The target is a secreted protein from Actinomycetes.

Target sequence: MSRPLLLLDVDGVLNPHGTTQPPVGYTEHHLFPEDEEPVRINPTHGAWITEASTVLDIAWATSWNDEANQLLAPLLHITPLPVITMPAPPFDPSDKIPLIAAYAQQRPAAWIDDLHTPEARSWAATRTNPTLLITADPTIGLTRDAIDHVIAWAKALDTPLTNP

Starting nanobody, with both chains numbered sequentially: QVQLQESGGGLVQAGDSLRLSCAASGRPIFNYRVGWFRQAPGKEREFVAASRYYAYYGDSVKGRFTISRNNAKNTVYLQMNSLKPEDTAVYYCVASGYYRPRSVRSESEYAYWGQGTQVTVSS

Here is the predicted structure of the unmutated complex.
Amino acid sequence: MSRPLLLLDVDGVLNPHGTTQPPVGYTEHHLFPEDEEPVRINPTHGAWITEASTVLDIAWATSWNDEANQLLAPLLHITPLPVITMPAPPFDPSDKIPLIAAYAQQRPAAWIDDLHTPEARSWAATRTNPTLLITADPTIGLTRDAIDHVIAWAKALDTPLTNP
Amino acid sequence: QVQLQESGGGLVQAGDSLRLSCAASGRPIFNYRVGWFRQAPGKEREFVAASRYYAYYGDSVKGRFTISRNNAKNTVYLQMNSLKPEDTAVYYCVASGYYRPRSVRSESEYAYWGQGTQVTVSS
């Protein structure tokens, strides 16, 4: 039976920005030679993702598309995750909504992102299935508290996708 | 969506300074990369500057132009110092919610464009 989903963004979540120095525990990587901004990765997040995968099915919900698996998964020490393919630029954050909705269908879903547009909040509020939005601070990125919240939320679902 | 309105353009002399403003509506710009492109007559559009948390500058303006923002006023500014006749152009405010660190300088990354404001620098 289908488990609840965790929809995971990269920029502002696994890759914090907006400060001159990376947060403690992050290393900087110049993965895109045409861009002056480095990518900031904390390998500890790999263990958190693996832990969450024991109770949720996790998918990339990021404009990185396949590059999340090609470039980030090895740095996080995780196996590739399913990818929700996002449209090519120009890209508005609300463009994620139709693609996330099509992927999530009837499943309970948690979505960690540094930006939930009014369209995202409306989508979550109108779903008949449990939906959790966690908005990360893009200068801090993914926190242990956010992962604990998602895991606890998933474990507390009283109405699984199967009848008992 | 995001609507952008530029102001502050005009005619100035070489060596002068000018400050452009871009007022945004429809969404808070805190979470958007906002910037400026310019187009001189008969030339392709050129990247000038952009920021969300990091500031990026085109090579021809680095050291002379400064991008800044006031998130409470939902406004982005371009301070243009030591203006040259070569800076004469229509300046467009642009915005994108696209966060991947590459392609900051490509006009195809920006979903929202203002109508433009003319800056003319006389010799």
């Amino acid at each position: 039976m289908s488990r609840p989903l965790l929809l995971l963004d990269v920029d502002g979540v696994l890759n914090p920005h907006g400060t001159t120095q990376p947060p403690v525990g992050y290393t900087e990587h110049h993965l895109f030679p045409e861009d002056e901004e480095p990518v900031r990765i904390n390998p500890t997040h790999g263990a958190w993702i693996t832990e969450a995968s024991t109770v949720l099915d996790i998918a990339w919900a990021t404009s990185w598309n396949d590059e999340a698996n090609q470039l980030l998964a090895p740095l996080l020490h995780i196996t590739p995750l399913p990818v929700i393919t996002m449209p090519a630029p120009p890209f508005d954050p609300s463009d994620k909504i139709p693609l996330i909705a099509a992927y999530a269908q009837q499943r309970p879903a948690a979505w960690i992102d540094d930006l939930h547009t009014p369209e995202a909040r409306s989508w979550a509020a109108t779903r008949t299935n449990p939906t959790l939005l966690i908005t990360a601070d893009p200068t801090i990125g993914l926190t242990r508290d956010a992962i604990d919240h998602v895991i606890a939320w998933a474990k507390a679902l009283d109405t699984p996708l199967t009848n008992p | 969506q995001v609507q952008l309105q530029e102001s502050g353009g005009g005619l100035v002399q070489a060596g002068d300074s000018l400050r452009l403003s871009c007022a945004a509506s429809g969404r808070p710009i805190f979470n958007y990369r906002v910037g400026w492109f310019r187009q001189a007559p008969g030339k392709e559009r050129e990247f000038v500057a952009a920021s969300r948390y990091y500031a990026y500058y085109g090579d021809s303006v680095k050291g002379r132009f400064t991008i800044s923002r006031n998130n409470a006023k939902n406004t982005v500014y371009l301070q243009m110092n030591s203006l040259k006749p070569e800076d004469t152009a229509v300046y467009y405010c642009v915005a994108s919610g696209y966060y991947r660190p590459r392609s900051v300088r490509s006009e195809s990354e920006y979903a929202y464009w203002g109508q433009g404001t003319q800056v003319t620098v006389s010799s």

Every structure and every outcome below is a model's computed view of how the two proteins meet, not something measured at the bench.

## Design 1: position 100

If R is changed to T at position 100, in CDR3, the binder is predicted to bind the target about equally well. The current lead therefore remained the starting nanobody. R100 had packed against the target's F32 and W64 and formed a salt bridge with its E67. T100 kept the packing but lost the salt bridge, and it made hydrogen bonds to target D11 and N15, including one from its own backbone to D11. Nearby, binder Y98 gained packing on target D11 and H17, and S103 gained a hydrogen bond to target E34. A plausible reading is that the small polar side chain made up in hydrogen bonds for what it lost in charge.

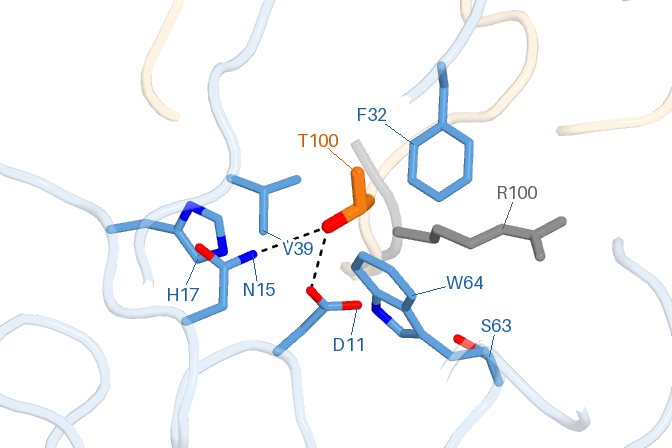
The R to T substitution at position 100, with the old side chain in gray, the new one in orange, and target residues including D11, N15, F32 and W64 in blue. Throughout, dashed lines are the polar contacts of just the one model drawn; some don't hold up in repeat predictions, and the text doesn't count them.

## Design 2: positions 31, 100 and 108

There was reason to expect that N to R at position 31 in CDR1, together with R to P at position 100 and S to W at position 108 in CDR3, made binding to the target weaker. None of the three was carried forward. In the current lead, N31 packed on target L115, R100 held F32, W64 and E67, and S108 only grazed P89 and P90. With all three substitutions in place, the model could not settle on a reliable placement for the new side chains, so there were no new contacts to interpret. The fall belongs to the group, and nothing here separates the three.

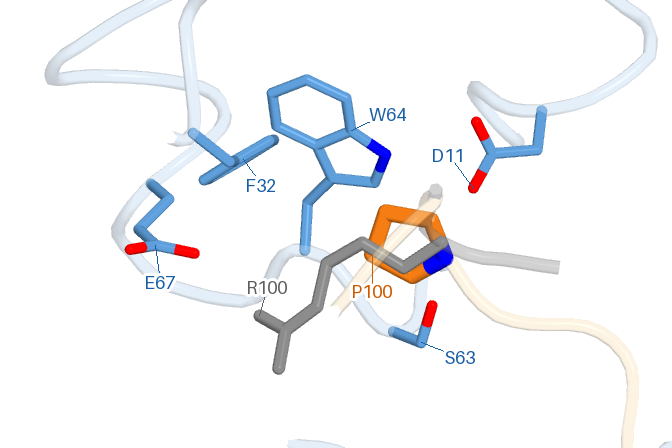
The R to P substitution at position 100, shown near target residues D11, F32, S63, W64 and E67.

## Design 3: position 52

The takeaway for R to G at position 52, in CDR2, was a predicted improvement in binding. The substitution was kept, and this design became the current lead. R52 had formed a salt bridge with target D114, whereas G52 came only marginally near E37. The neighbors changed too: binder N31 gained a hydrogen bond to D114, and Y53 gained packing on E37 and a backbone hydrogen bond to it. There were losses as well, since Y54 gave up its packing on E37 and its hydrogen bond to R40, and R100 no longer packed on W64. One inference is that a very small residue here left room for its neighbors to engage the target.

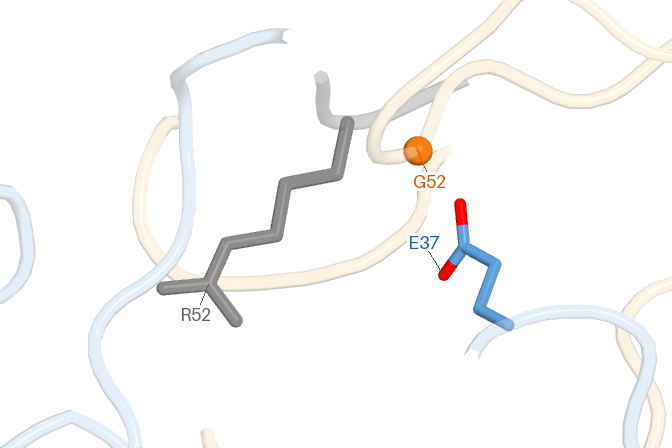
The R to G substitution at position 52, with the old binder laid onto the new pose and target residue E37 drawn.

## Design 4: positions 99 and 101

If Y is changed to F at position 99 and P to D at position 101, both in CDR3, the binder is predicted to bind the target worse. The current lead stayed as it was. Y99 had packed on target P89 and P90; F99 packed on S63, P89 and F91 instead. P101 had made only slight contact with D35, while D101 formed a hydrogen bond between its backbone and that of target E36. The whole pose shifted. Binder Y32 and Y54 gained contacts, but R27 lost its salt bridge with D92, R33 its salt bridge with E37, and N31 its hydrogen bond to D114. Placing a negative charge beside the acidic D35 and E36 may have contributed, though the two substitutions were not tested apart.

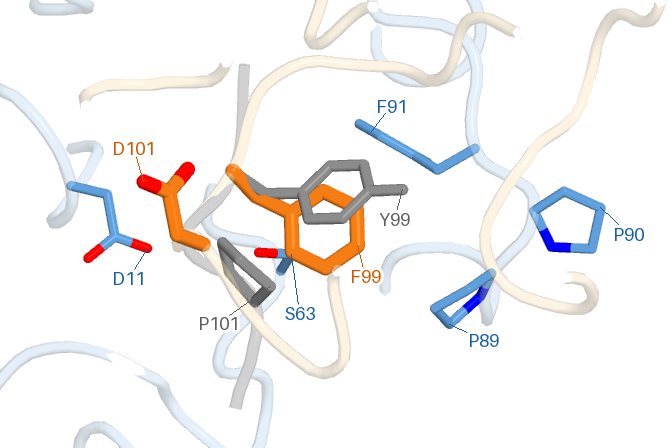
The Y to F substitution at position 99 and P to D at position 101, near target residues D11, S63, P89, P90 and F91.

## Design 5: position 30

There was reason to expect that F to W at position 30, in CDR1, made binding to the target neither stronger nor weaker. The lead did not change. F30 had packed on target P138, and W30 made only light contact with it. Elsewhere, binder Q1 gained a hydrogen bond to target D92 and R100 gained packing on V39, while N31 lost its hydrogen bond to D114. These modest gains and losses may simply have offset one another.

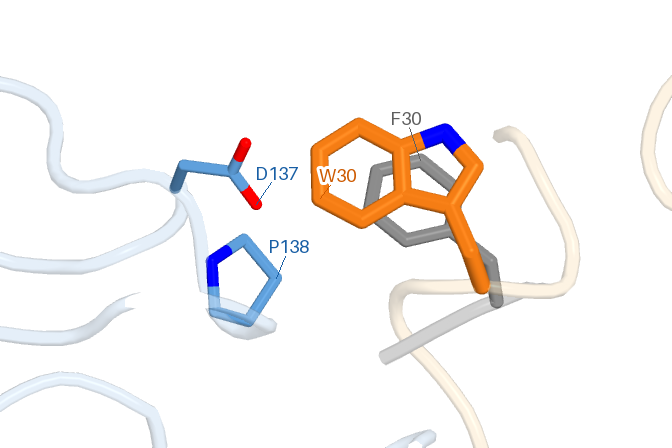
The F to W substitution at position 30, beside target residues D137 and P138.

## Design 6: position 32

The takeaway for Y to H at position 32, in CDR1, was a predicted decline in binding. The current lead kept its Y. Neither side chain held a steady contact with the target, and the one recorded loss lay elsewhere, where binder A111 no longer packed on target P90. The contacts at position 32 itself do not explain the result.

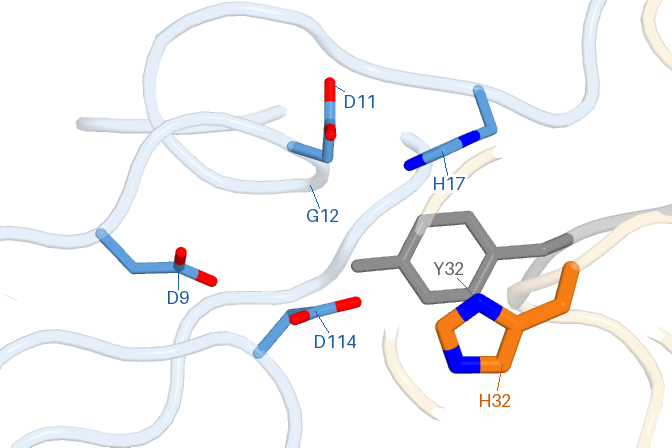
The Y to H substitution at position 32, with target residues D9, D11, G12, H17 and D114 drawn.

## Design 7: position 112

If Y is changed to H at position 112, near the end of CDR3, the binder is predicted to bind the target much worse. The substitution was not carried forward. Y112 had made a hydrogen bond to target D92; H112 kept that bond and also packed on D92. The losses were in CDR2, where Y53 gave up a hydrogen bond to the backbone of target P38 and Y54 its packing on T20. These changes seem too small to account for so large a fall, and its cause remains open.

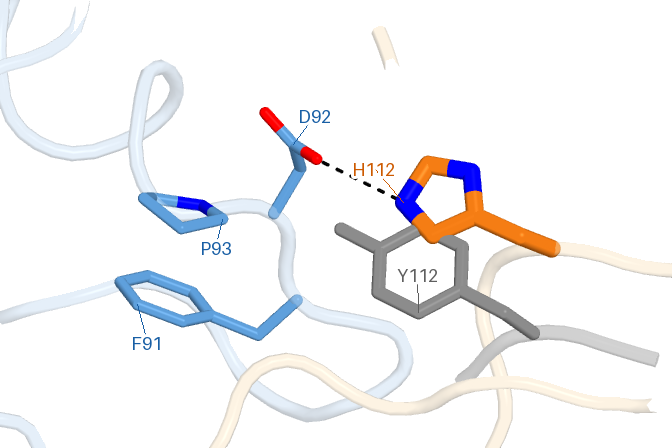
The Y to H substitution at position 112, beside target residues F91, D92 and P93.

## Design 8: positions 31, 53 and 105

There was reason to expect that N to D at position 31 in CDR1, Y to L at position 53 in CDR2 and R to Y at position 105 in CDR3 together made binding to the target far weaker. All three were set aside. N31 had formed a hydrogen bond to target D114, but D31 placed a second negative charge close to it. L53 kept the packing of Y53 on H17, E37, P38 and R40 and its backbone hydrogen bond to E37, but lost the side chain's hydrogen bond to the backbone of P38. Y105 still packed on E36 and made a hydrogen bond to it, but the salt bridge of R105 was gone. Repulsion at D114 is a reasonable suspect, though the design does not isolate it.

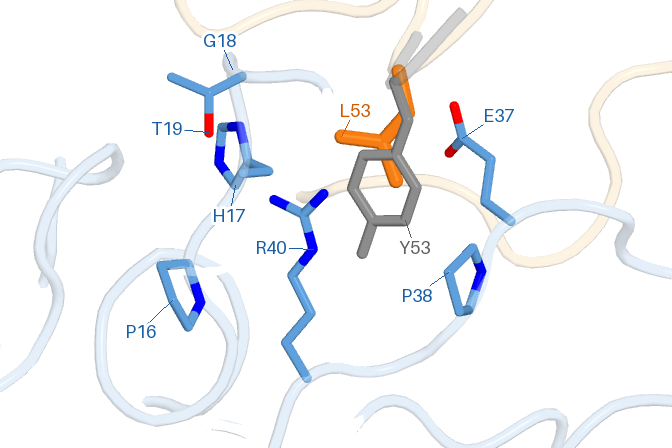
The Y to L substitution at position 53, near target residues P16, H17, G18, T19, E37, P38 and R40.

## Design 9: positions 32, 99 and 105

The takeaway for Y to W at position 32 in CDR1, with Y to R at position 99 and R to L at position 105 in CDR3, was a large predicted loss of binding. The current lead was unchanged. In that lead, Y32 had no steady contact, Y99 packed on target P89 and P90, and R105 both packed on E36 and formed a salt bridge with it. The model gave no trustworthy position for any of the new side chains. L105 cannot pair its charge with E36 because it has none, which may have mattered, but the blame cannot be divided among the three.

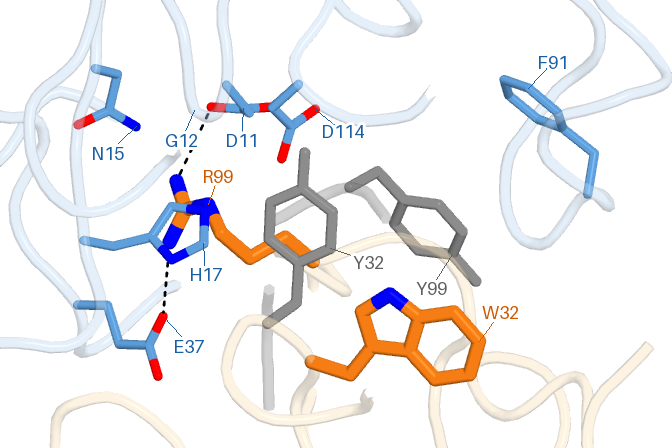
The Y to R substitution at position 99 and Y to W at position 32, with target residues including D11, H17, E37, F91 and D114.

## Design 10: position 33

If R is changed to L at position 33, in CDR1, the binder is predicted to bind the target much worse. R33 therefore stayed in the current lead. It had formed a salt bridge with target E37, and L33 made no steady contact at all. Binder N31 also lost its hydrogen bond to D114, and Y53 lost both its packing on P38 and its hydrogen bond to that residue's backbone. The likely reason is that an uncharged, greasy side chain could not replace the charge pairing with E37.

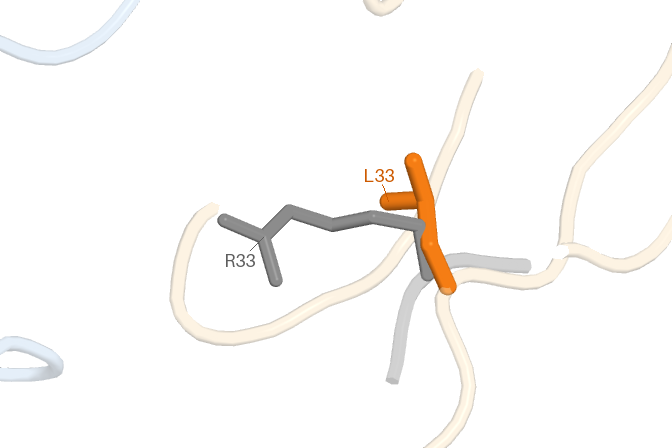
The R to L substitution at position 33, with the old binder laid onto the new pose and no target residue close enough to be drawn.

## Design 11: position 100

There was reason to expect that R to G at position 100, in CDR3, made binding to the target weaker. The lead kept R100. In that lead, R100 formed a salt bridge with target D35, a hydrogen bond to the backbone of E37 and, from its own backbone, a hydrogen bond to D11. G100 merely brushed D11. Set beside the earlier T100, which held its ground with a polar side chain, this suggests that the position needs a side chain able to make polar contacts.

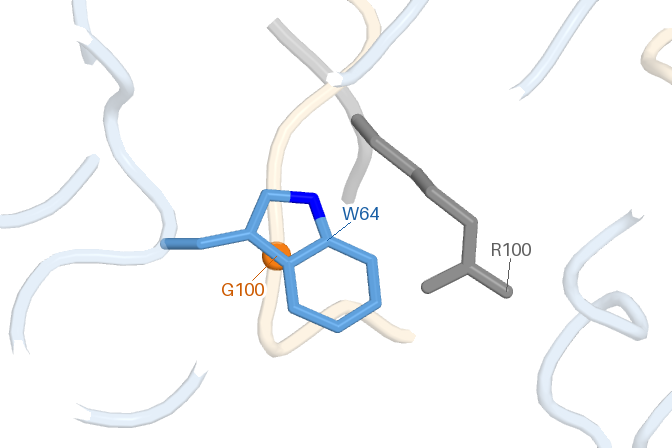
The R to G substitution at position 100, with the old binder laid onto the new pose and target residue W64 drawn.

## Design 12: position 110

The takeaway for Y to Q at position 110, in CDR3, was that predicted binding held steady. The current lead was retained. Y110 had made only slight contact with target P90, and Q110 made no steady contact. Binder Y98 gained packing on target K96 and hydrogen bonds to D113 and D114, without any predicted benefit overall. The position probably had little to lose, being at the margin of the interface.

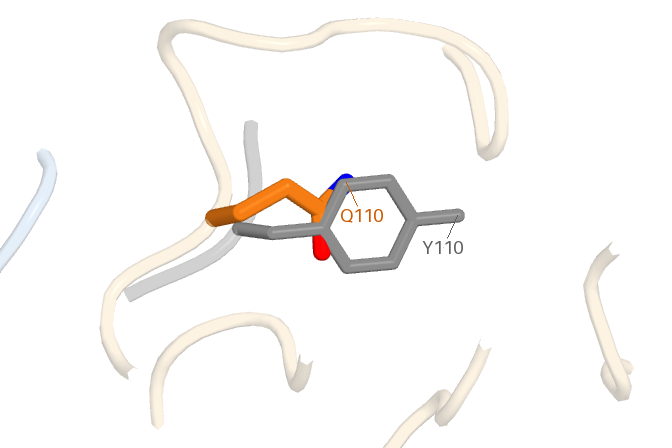
The Y to Q substitution at position 110, where no target residue is close enough to be drawn.

## Design 13: positions 30, 53 and 99

If F is changed to W at position 30 in CDR1, Y to S at position 53 in CDR2 and Y to E at position 99 in CDR3, the binder is predicted to bind the target better. All three were carried forward in a new current lead. W30 packed on target D137 and P138, where F30 had touched only P138. S53 gave up the broad packing of Y53 but made hydrogen bonds to R40 and to the backbone of G18, and kept the backbone hydrogen bond to E37. E99 packed on S63, P89 and F91 rather than on P89 and P90. Binder Y54 also gained packing on E28 and P38 and a hydrogen bond to E28. W30 alone had earlier made no difference, so the gain probably depended on the other substitutions or on the combination.

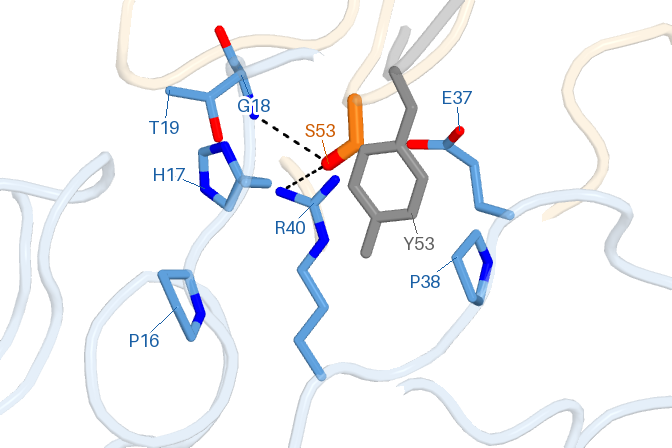
The Y to S substitution at position 53, near target residues P16, H17, G18, T19, E37, P38 and R40.

## Design 14: position 103

There was reason to expect that S to N at position 103, in CDR3, made binding to the target neither stronger nor weaker. The current lead kept S103. Both side chains made only fleeting contact with target E34, and the one gain was packing of binder R33 on H17. Exchanging one small polar residue for another at so light a contact would be expected to change little.

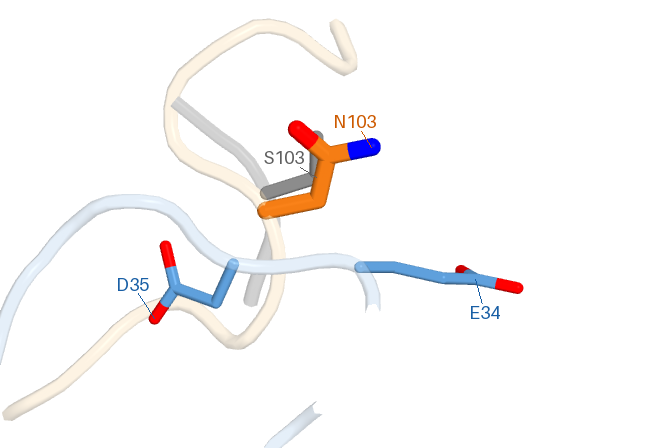
The S to N substitution at position 103, beside target residues E34 and D35.

## Design 15: positions 52 and 111

The takeaway for G to S at position 52 in CDR2 and A to L at position 111 in CDR3 was a predicted improvement in binding. Both were kept, giving a new current lead. G52 had made only slight contact with target G18 and E37, while S52 formed a hydrogen bond to E37. A111 had packed on P90, and L111 extended that packing to F91 and D92. Binder S53 also gained a hydrogen bond to E37. The larger hydrophobic surface of L111 probably suits P90 and F91, but the two substitutions were not tested separately.

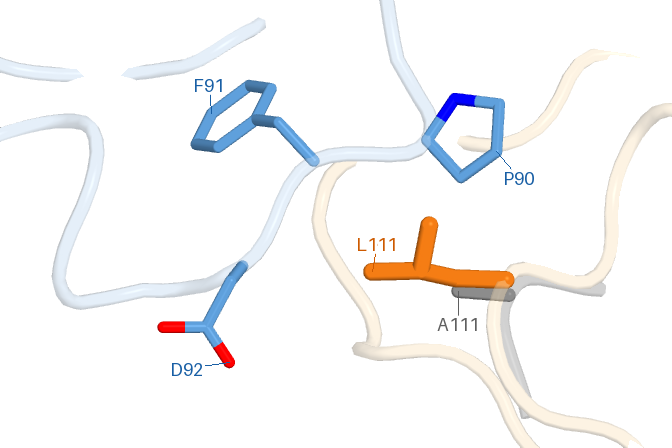
The A to L substitution at position 111, against target residues P90, F91 and D92.

This was the best design overall, and it was predicted to bind far better than the starting nanobody.

Best design: QVQLQESGGGLVQAGDSLRLSCAASGRPIWNYRVGWFRQAPGKEREFVAASSSYAYYGDSVKGRFTISRNNAKNTVYLQMNSLKPEDTAVYYCVASGYERPRSVRSESEYLYWGQGTQVTVSS

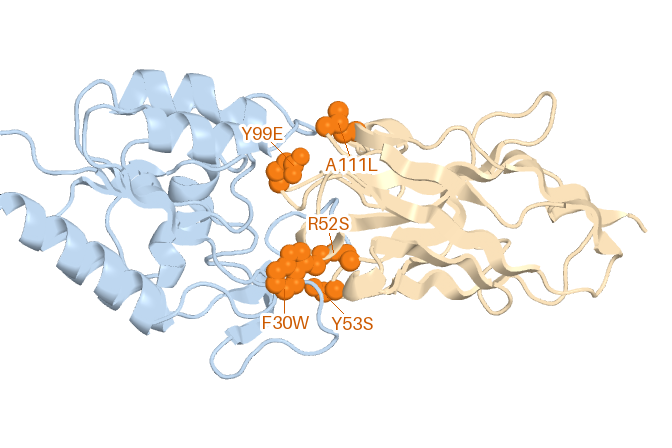
The whole complex, with the target in pale blue, the binder in pale orange, and the side chains that differ from the start as orange spheres.

## What this target wants from a binder

The predictions favor positive charge facing the target's acidic residues. In the best design, R27 pairs with D92, R100 with E34 and E67, and R105 with E36. Position 100 tolerated T but not G, so polar capacity seems to matter there more than charge alone. Both replacements of R105 came in groups that fell badly, which argues for keeping it without proving the point. R33 is also worth keeping: losing it was costly in an earlier lead, although it has no listed contact in the best design.

In CDR2, the predictions favor small residues at position 52, first G and then S, and the small polar S at position 53, where hydrogen bonds to E37, R40 and the backbone of G18 replaced broad packing. Along P89, P90 and F91, they favor L at position 111 and E at position 99, though each arrived with other substitutions. W at position 30 was neutral alone and acceptable in combination.

Y is best left at positions 32 and 112, since H was predicted to be worse at the first and much worse at the second, for reasons the contacts do not show. N31 suits D114 through hydrogen bonding, and a negative charge there looks risky. So does D at position 101, beside D35 and E36. Positions 103 and 110 sit at the margin, and changing them is expected to matter little.